Side-chain swaps in a minibinder against large ribosomal subunit protein uL18

The target was large ribosomal subunit protein uL18.

Target sequence: MITKVDRNAVRKKRHARIRKKIFGTTERPRLSVFRSNKHIYAQIIDDTKSATIVSASTLDKEFGLDSTNNIEAAKKVGELVAKRALEKGIKQVVFDRGGYLYHGRVKALADAAREAGLEF

Starting binder sequence: HEDYEDMTEEEFEYILEVLRMVMDLKRVHEHMGMPLSDVVEVLENNGVSYRDLRRLLRVLRDEYEYAPSPEIRRIIRFLRRVLREMERLAAQ

The two are predicted to dock like this:
Amino acid sequence: MITKVDRNAVRKKRHARIRKKIFGTTERPRLSVFRSNKHIYAQIIDDTKSATIVSASTLDKEFGLDSTNNIEAAKKVGELVAKRALEKGIKQVVFDRGGYLYHGRVKALADAAREAGLEF
Amino acid sequence: HEDYEDMTEEEFEYILEVLRMVMDLKRVHEHMGMPLSDVVEVLENNGVSYRDLRRLLRVLRDEYEYAPSPEIRRIIRFLRRVLREMERLAAQ
């Protein structure tokens, strides 16, 4: 029954949930992926520091493929981000489906990152 | 402020997921040179509307008043840039 809920209590709980989302507590780095119609972007984030540790995308000079929006491009980005993570001693990550959809290019990126040595 | 408290729990949970996406996109923009037009495209392709982002802005401004921090201020600034880009693209 909605009338039993103290509006001040709801507000305080919501402030706490907002802060938890912003200031993260995840110990393992988080592999986050986004795609646009033209480009694929990946980063590995340390949420405890609000910092990107490594990244890779189809805008990268080392990317090297003509097409930037297909399965092969996604695989290359996955390989690049994984190699860069391993160079910094990061092997275990959490794959973040917070981009909402796990299929096609996103799945191909994740598979390639695993093949290159990331664990998730 | 009043609109913030009138959200259902489902609406609020969704706004928190939008917040996560905006924070991650902010980092992609800053570190990888992702154009703001791509940021907008990603948000729209994931079903995030202009209205959703305006609601997030109100939530963040209220949080800043409650517990100010540089992190929240930077997110608010980025979100305003995203909103302006959406307006620009809509006017084409």
């Amino acid at each position: 029954m909605i009338t039993k809920v103290d509006r001040n209590a709801v507000r305080k709980k919501r402030h706490a949930r907002i802060r938890k989302k912003i200031f993260g507590t995840t110990e393992r780095p988080r592999l986050s992926v986004f795609r646009s119609n033209k480009h694929i972007y990946a980063q590995i984030i340390d949420d405890t520091k609000s910092a990107t540790i490594v990244s890779a995308s189809t805008l990268d000079k080392e990317f090297g493929l003509d097409s930037t929006n297909n399965i092969e491009a996604a695989k290359k980005v996955g390989e690049l981000v994984a190699k860069r993570a391993l160079e910094k001693g990061i092997k275990q990550v959490v794959f973040d489906r917070g981009g909402y959809l796990y299929h096609g290019r996103v799945k191909a990126l994740a598979d390639a990152a695993r093949e290159a040595g990331l664990e998730f | 402020h009043e609109d913030y408290e009138d959200m259902t729990e489902e609406e609020f949970e969704y706004i928190l997921e939008v917040l996560r996406m905006v924070m991650d996109l902010k980092r992609v923009h800053e570190h990888m040179g992702m154009p703001l037009s791509d940021v907008v495209e990603v948000l729209e392709n994931n079903g995030v509307s202009y209205r959703d982002l305006r609601r997030l802005l109100r939530v963040l401004r209220d949080e800043y008043e409650y517990a100010p921090s540089p992190e929240i201020r930077r997110i608010i600034r980025f979100l305003r840039r995203v909103l302006r880009e959406m307006e620009r693209l809509a006017a084409q």

All structures and outcomes described here are computational predictions, and none was measured experimentally.

1. The binder swap E71R was predicted to be harmless, performing about as well as the starting design. In helix 4, E71 had rested against target F23. Arginine kept that contact, reached target I22 and S50, and donated a hydrogen bond to the I22 backbone, while binder R27 gained a hydrogen bond to target S50. These additions brought no clear advantage, and the starting design remained the running best.

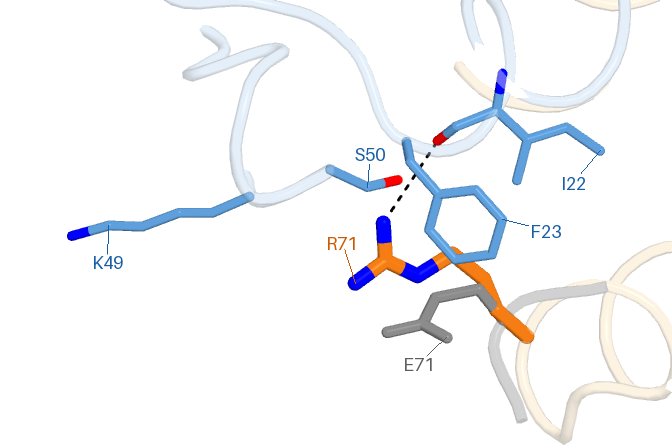
Binder swap E71R beside target I22, F23, K49 and S50, with the old side chain gray, the new one orange and target residues blue. Here and below, any dashes link polar atoms that lie close in one sampled model; some don't hold up in repeat predictions, and the text doesn't count them.

2. M7L, in the binder's N-terminal loop, was also predicted to be harmless and was not kept. Both methionine and leucine made a backbone hydrogen bond with target R14, suggesting that the side chain mattered little. Elsewhere, binder Y4 picked up a contact with target H15, and binder E5 lost its salt bridge to target R7.

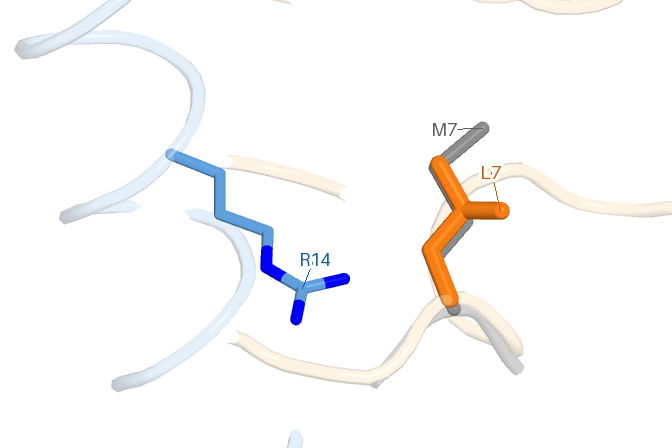
Binder swap M7L next to target R14.

3. The prediction for Y4E, in the same loop, was neutral, leaving the running best unchanged. The tyrosine had lain against target R14 and shared a backbone hydrogen bond with it, whereas glutamate found no lasting partner. Binder M32 also lost contact with target Q43, and the salt bridge from binder D62 to target R11 disappeared. These interactions appeared dispensable.

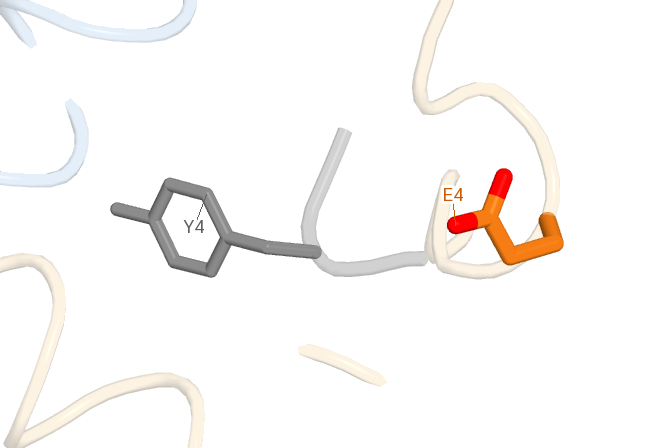
Binder swap Y4E, with the old binder superimposed on the new pose and no target residue near enough to draw.

4. In binder helix 3, V59L was predicted to be harmless but was not adopted. Leucine met target I18 just as valine had, so this hydrophobic contact seemed to accommodate either size. The salt bridge between binder D62 and target R11 was again lost without evident cost.

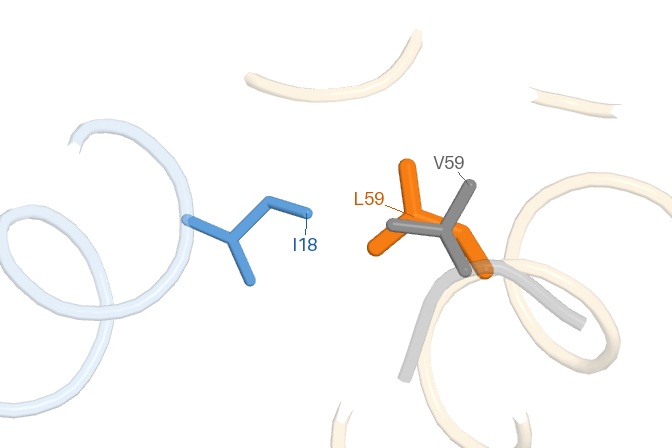
Binder swap V59L alongside target I18.

5. L25E was predicted to be severely harmful and was discarded. L25, in binder helix 1, had packed against the ring of target F34, and the glutamate variant could not be placed reliably on the target. A likely explanation is that a carboxylate is costly to strip of water and bury against an aromatic face, where a hydrocarbon side chain sits comfortably.

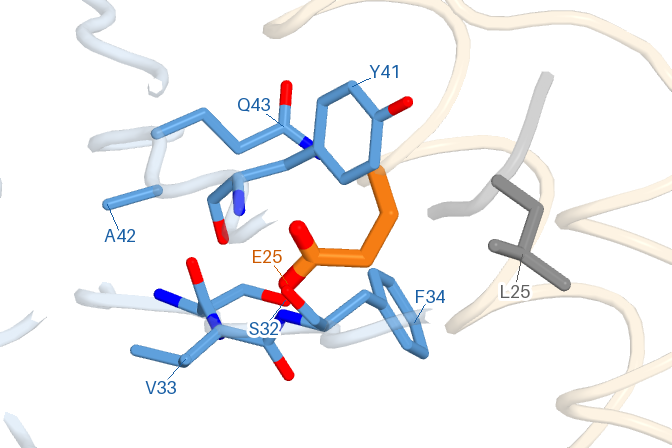
Binder swap L25E, overlaid on the earlier design's pose, with target S32, V33, F34, Y41, A42 and Q43.

6. Together, V28L+I75S were predicted to be harmful, and neither was retained. In binder helix 1, L28 kept the valine's contacts with target F34 and Y41 and added Q43, while binder M32 lost target Y41 and Q43. In helix 4, serine gave up the contact that I75 had made with target I22. New contacts from binder Y4, L16 and R27 did not compensate. The larger leucine may have crowded M32, or the lost hydrophobic contact may have mattered, but the trial did not separate these possibilities.

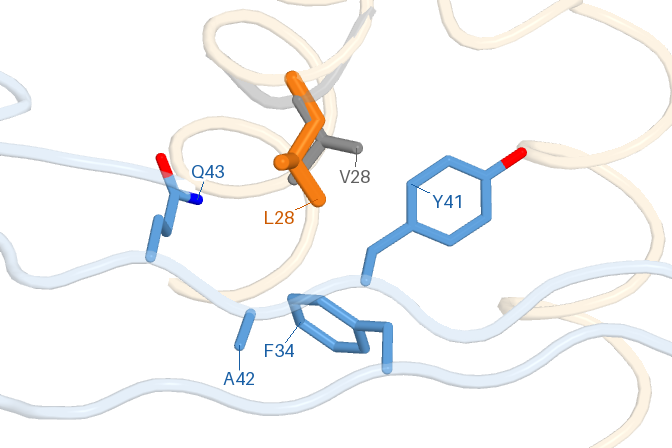
Binder swap V28L among target F34, Y41, A42 and Q43.

7. M34F+N46G was predicted to be very harmful, so the starting design stayed the running best. Binder M34, in the loop after helix 1, had leaned on target Y41, and binder N46, in helix 2, had only grazed target G99 and Y100. The variant yielded no dependable binding geometry. A rigid ring might fit poorly in place of flexible methionine, and glycine might destabilize the helix, but neither swap was tested alone.

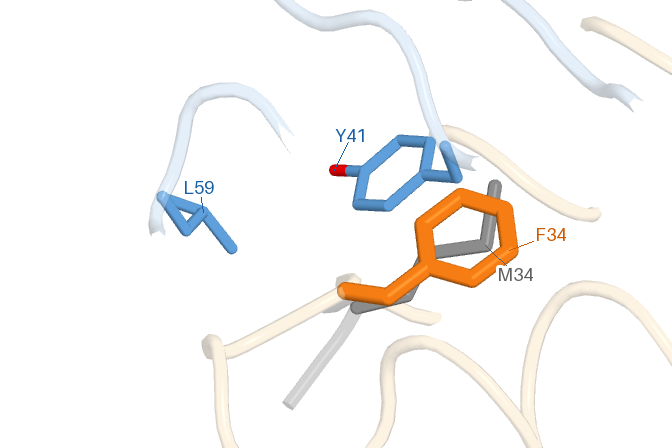
Binder swap M34F, placed on the earlier design's pose, near target Y41 and L59.

8. Shortening a helix 1 side chain with M21A was predicted to be harmless. The methionine had packed against target F34, which alanine scarcely reached. Binder M32 meanwhile exchanged its contact with target Q43 for contacts with A56 and S57. Binder M21 thus seemed a nonessential part of the cover over target F34, and the swap was not carried forward.

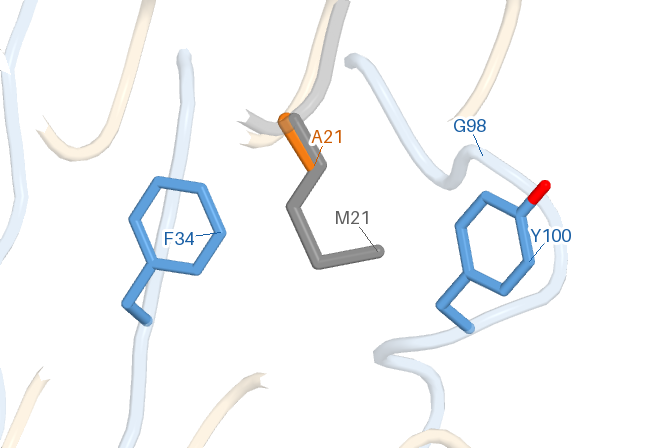
Binder swap M21A with target F34, G98 and Y100.

9. A67Y, in the loop following binder helix 3, made no appreciable predicted difference and was set aside. Alanine had only brushed target R19, whereas tyrosine lay against both H15 and R19 of the target. Binder Y4 also reached target H15, and binder R27 formed a hydrogen bond to target S50. The contacts did not explain the lack of benefit.

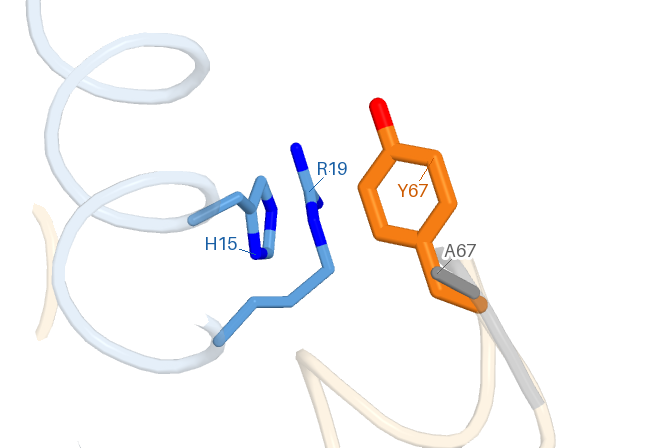
Binder swap A67Y beside target H15 and R19.

10. N46L was predicted to be helpful and gave a new running best. At this helix 2 position, the polar asparagine had made only glancing contact with target G99 and Y100. Leucine settled against both and also reached target F34, although binder M21 lost its own contact with that ring. The gain plausibly came from covering a largely aromatic patch with a nonpolar side chain, and leucine's greater preference for helices may have contributed.

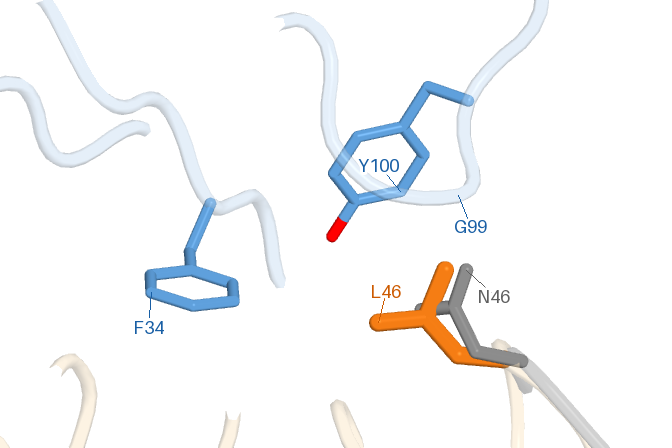
Binder swap N46L with target F34, G99 and Y100.

11. Added to the N46L design, R27L was predicted to be helpful, and it too was carried forward. In binder helix 1, R27 had held a positive charge close to target R30. Leucine removed that charge and nestled against target I45, S50 and A51, while binder R20 gained packing against target K21. Relief of electrostatic repulsion and a better nonpolar fit on the target's strands probably both played a part.

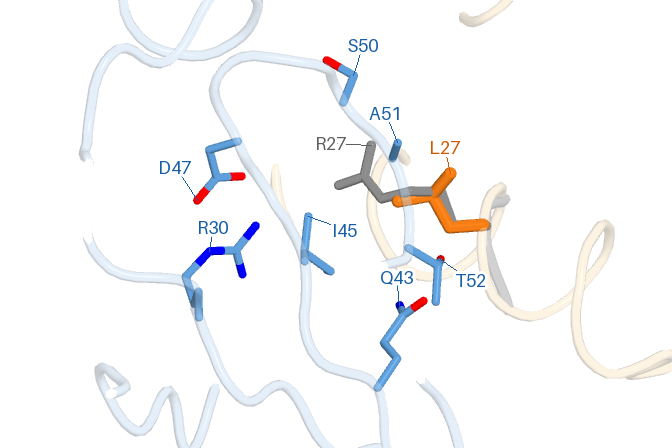
Binder swap R27L among target R30, Q43, I45, D47, S50, A51 and T52.

12. Against the N46L+R27L running best, the loop swap M34I was predicted to be harmless and was not kept. Isoleucine preserved the contact with target Y41, suggesting that another aliphatic residue could stand in for methionine. Binder V28 lost touch with target F34, and binder D38 lost its hydrogen bond and packing with target S36, with little net effect.

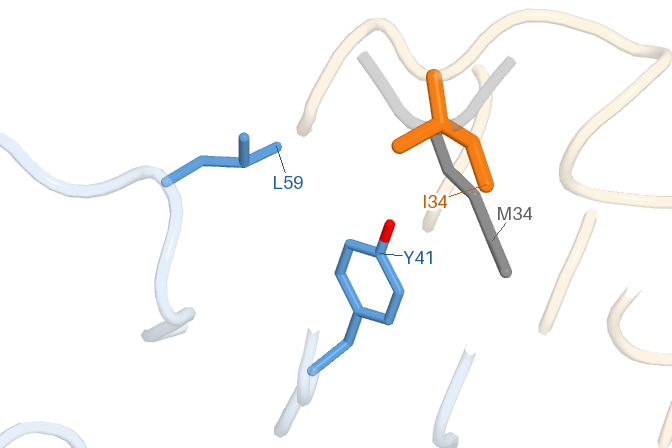
Binder swap M34I near target Y41 and L59.

13. D24I, in binder helix 1, was predicted to be strongly harmful and was rejected. The aspartate had formed a salt bridge with target R30 and a hydrogen bond with target S32, despite lying near the like charge of target D96. Isoleucine lost both bonds, although it touched target R30, F34 and I45 and kept the backbone hydrogen bond with target Q43. Binder R20 also lost its packing against target K21 and R30, as did binder V28 against target F34. Nonpolar contact apparently could not replace the carboxylate's specific interactions.

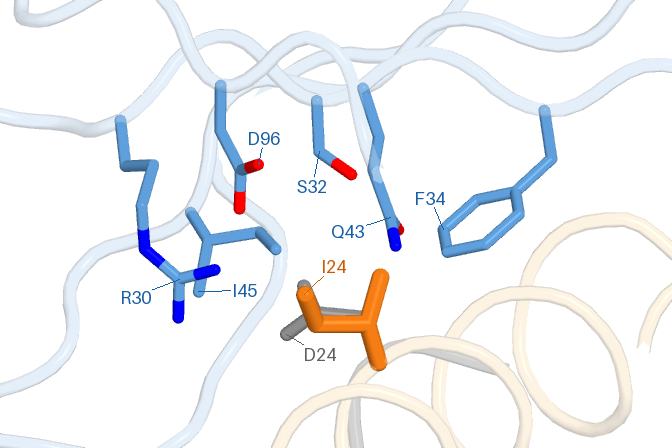
Binder swap D24I surrounded by target R30, S32, F34, Q43, I45 and D96.

14. One helical turn away, R20Q was predicted to be harmless, and the running best stood. Binder R20 had lain against target K21 and R30, both positively charged like itself. Glutamine maintained both contacts without the charge. Removing an apparent repulsion was therefore not enough to improve the prediction at this position.

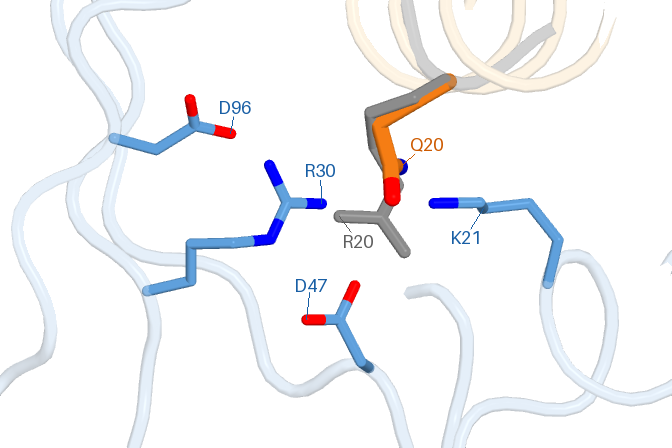
Binder swap R20Q with target K21, R30, D47 and D96.

15. The pair V28A+E63L was predicted to be helpful and joined N46L+R27L in the running best. In helix 1, binder V28 had contacted target F34 and Y41, whereas alanine merely skimmed target Q43. In helix 3, binder E63 had touched target H15 and I18, with a hydrogen bond to H15 and a salt bridge to target R19, whereas leucine made no persistent contact. The binder shifted on the target, and its Y4 and M7 released target R14. In exchange, binder E17 gained a salt bridge to target R19, binder R20 a hydrogen bond to the backbone of target I22, and binder M32 a contact with target A42. Since both swapped positions lost contacts, the benefit probably arose from this repositioning, and it could not be assigned to either swap alone.

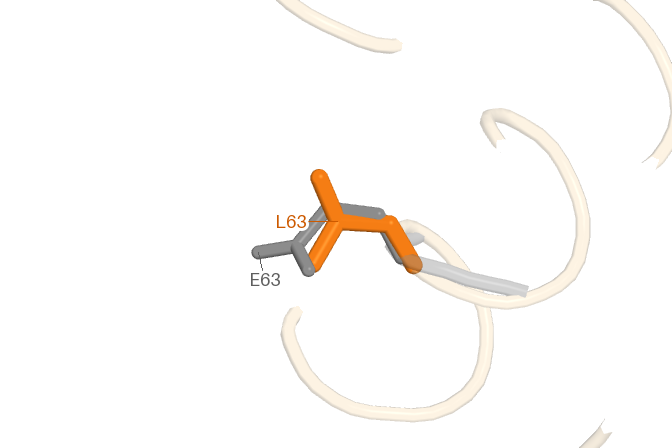
Binder swap E63L, with the old binder superimposed on the new pose and no target residue close enough to show.

16. M21Y+D38Y was predicted to be highly harmful and was dropped. In the running best, binder M21 in helix 1 had rested on target H15. Binder D38, in helix 2, had sat against target S36 and hydrogen-bonded to both S36 and Y41 of the target. No trustworthy arrangement of the complex emerged with the two tyrosines. Either bulky ring might have obstructed the fit, or the aspartate's hydrogen bonds might have been missed, but the cause remained unresolved.

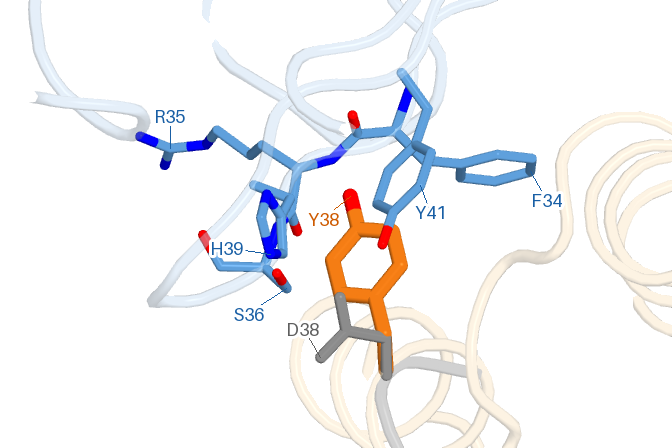
Binder swap D38Y, overlaid on the earlier design's pose, with target F34, R35, S36, H39 and Y41.

17. Repeated on the running best that now included V28A+E63L, R20Q was again predicted to be harmless and was not adopted. Here the arginine had formed a salt bridge with target D96 and a hydrogen bond to the backbone of target I22, while lying against target R30 and near the positive charge of target R19. Glutamine made only faint contact with target R30 and D47. The binder moved, bringing its M34 onto target F34 and breaking the salt bridge between its E17 and target R19. Lost attractions and relieved repulsions may have roughly cancelled.

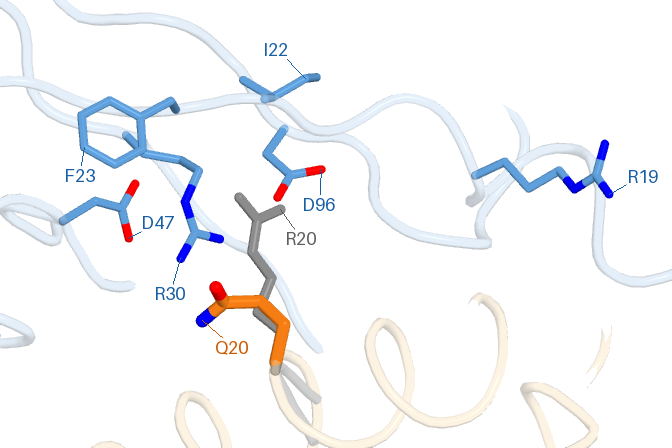
Binder swap R20Q among target R19, I22, F23, R30, D47 and D96.

The best design overall came from trial 15 and carried R27L+V28A+N46L+E63L. It was predicted to be far better than the starting design, and its interface was modelled with confidence.

Final binder sequence: HEDYEDMTEEEFEYILEVLRMVMDLKLAHEHMGMPLSDVVEVLENLGVSYRDLRRLLRVLRDLYEYAPSPEIRRIIRFLRRVLREMERLAAQ

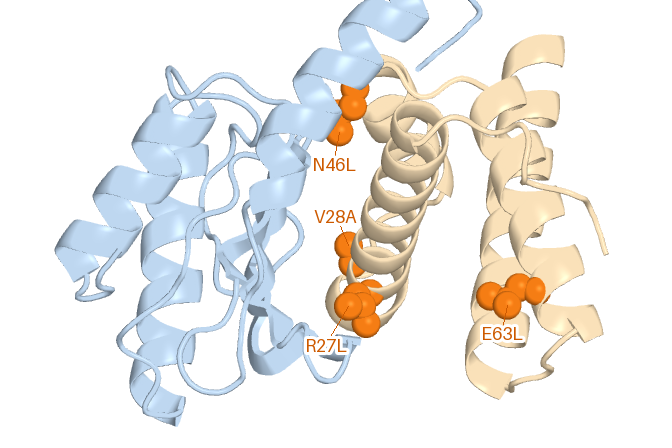
The whole final complex, with the target pale blue, the binder pale orange and side chains that differ from the start as orange spheres.

Overall, the predictions favored an interface carried by binder helices 1 and 2 and their connecting loop. Aliphatic side chains suited much of it: binder L25 on target F34, binder L27 on target I45 and A51, and binder L46 on target G99 and Y100. Binder M32 spanned target Y41, A42, Q43, S55 and A56, and either methionine or isoleucine served at binder position 34 against target Y41. Alanine at binder position 28 and leucine at 63 were favored as a pair.

Among polar positions, the clearest preference was for aspartate at binder position 24, opposite target R30. The final model also paired binder E17 with target R19, binder D38 with target S36 and Y41, and binder E41 with target N37, although no trial isolated these side chains. Binder position 20 accepted arginine or glutamine, and single swaps at 4, 7, 21, 59, 67 and 71 changed little. The predictions argued against an acidic residue at binder position 25, a purely hydrophobic one at 24, and retaining a positive charge at 27 beside target R30. They also disfavored V28L+I75S and, more strongly, M34F+N46G and M21Y+D38Y, each tested only as a combination.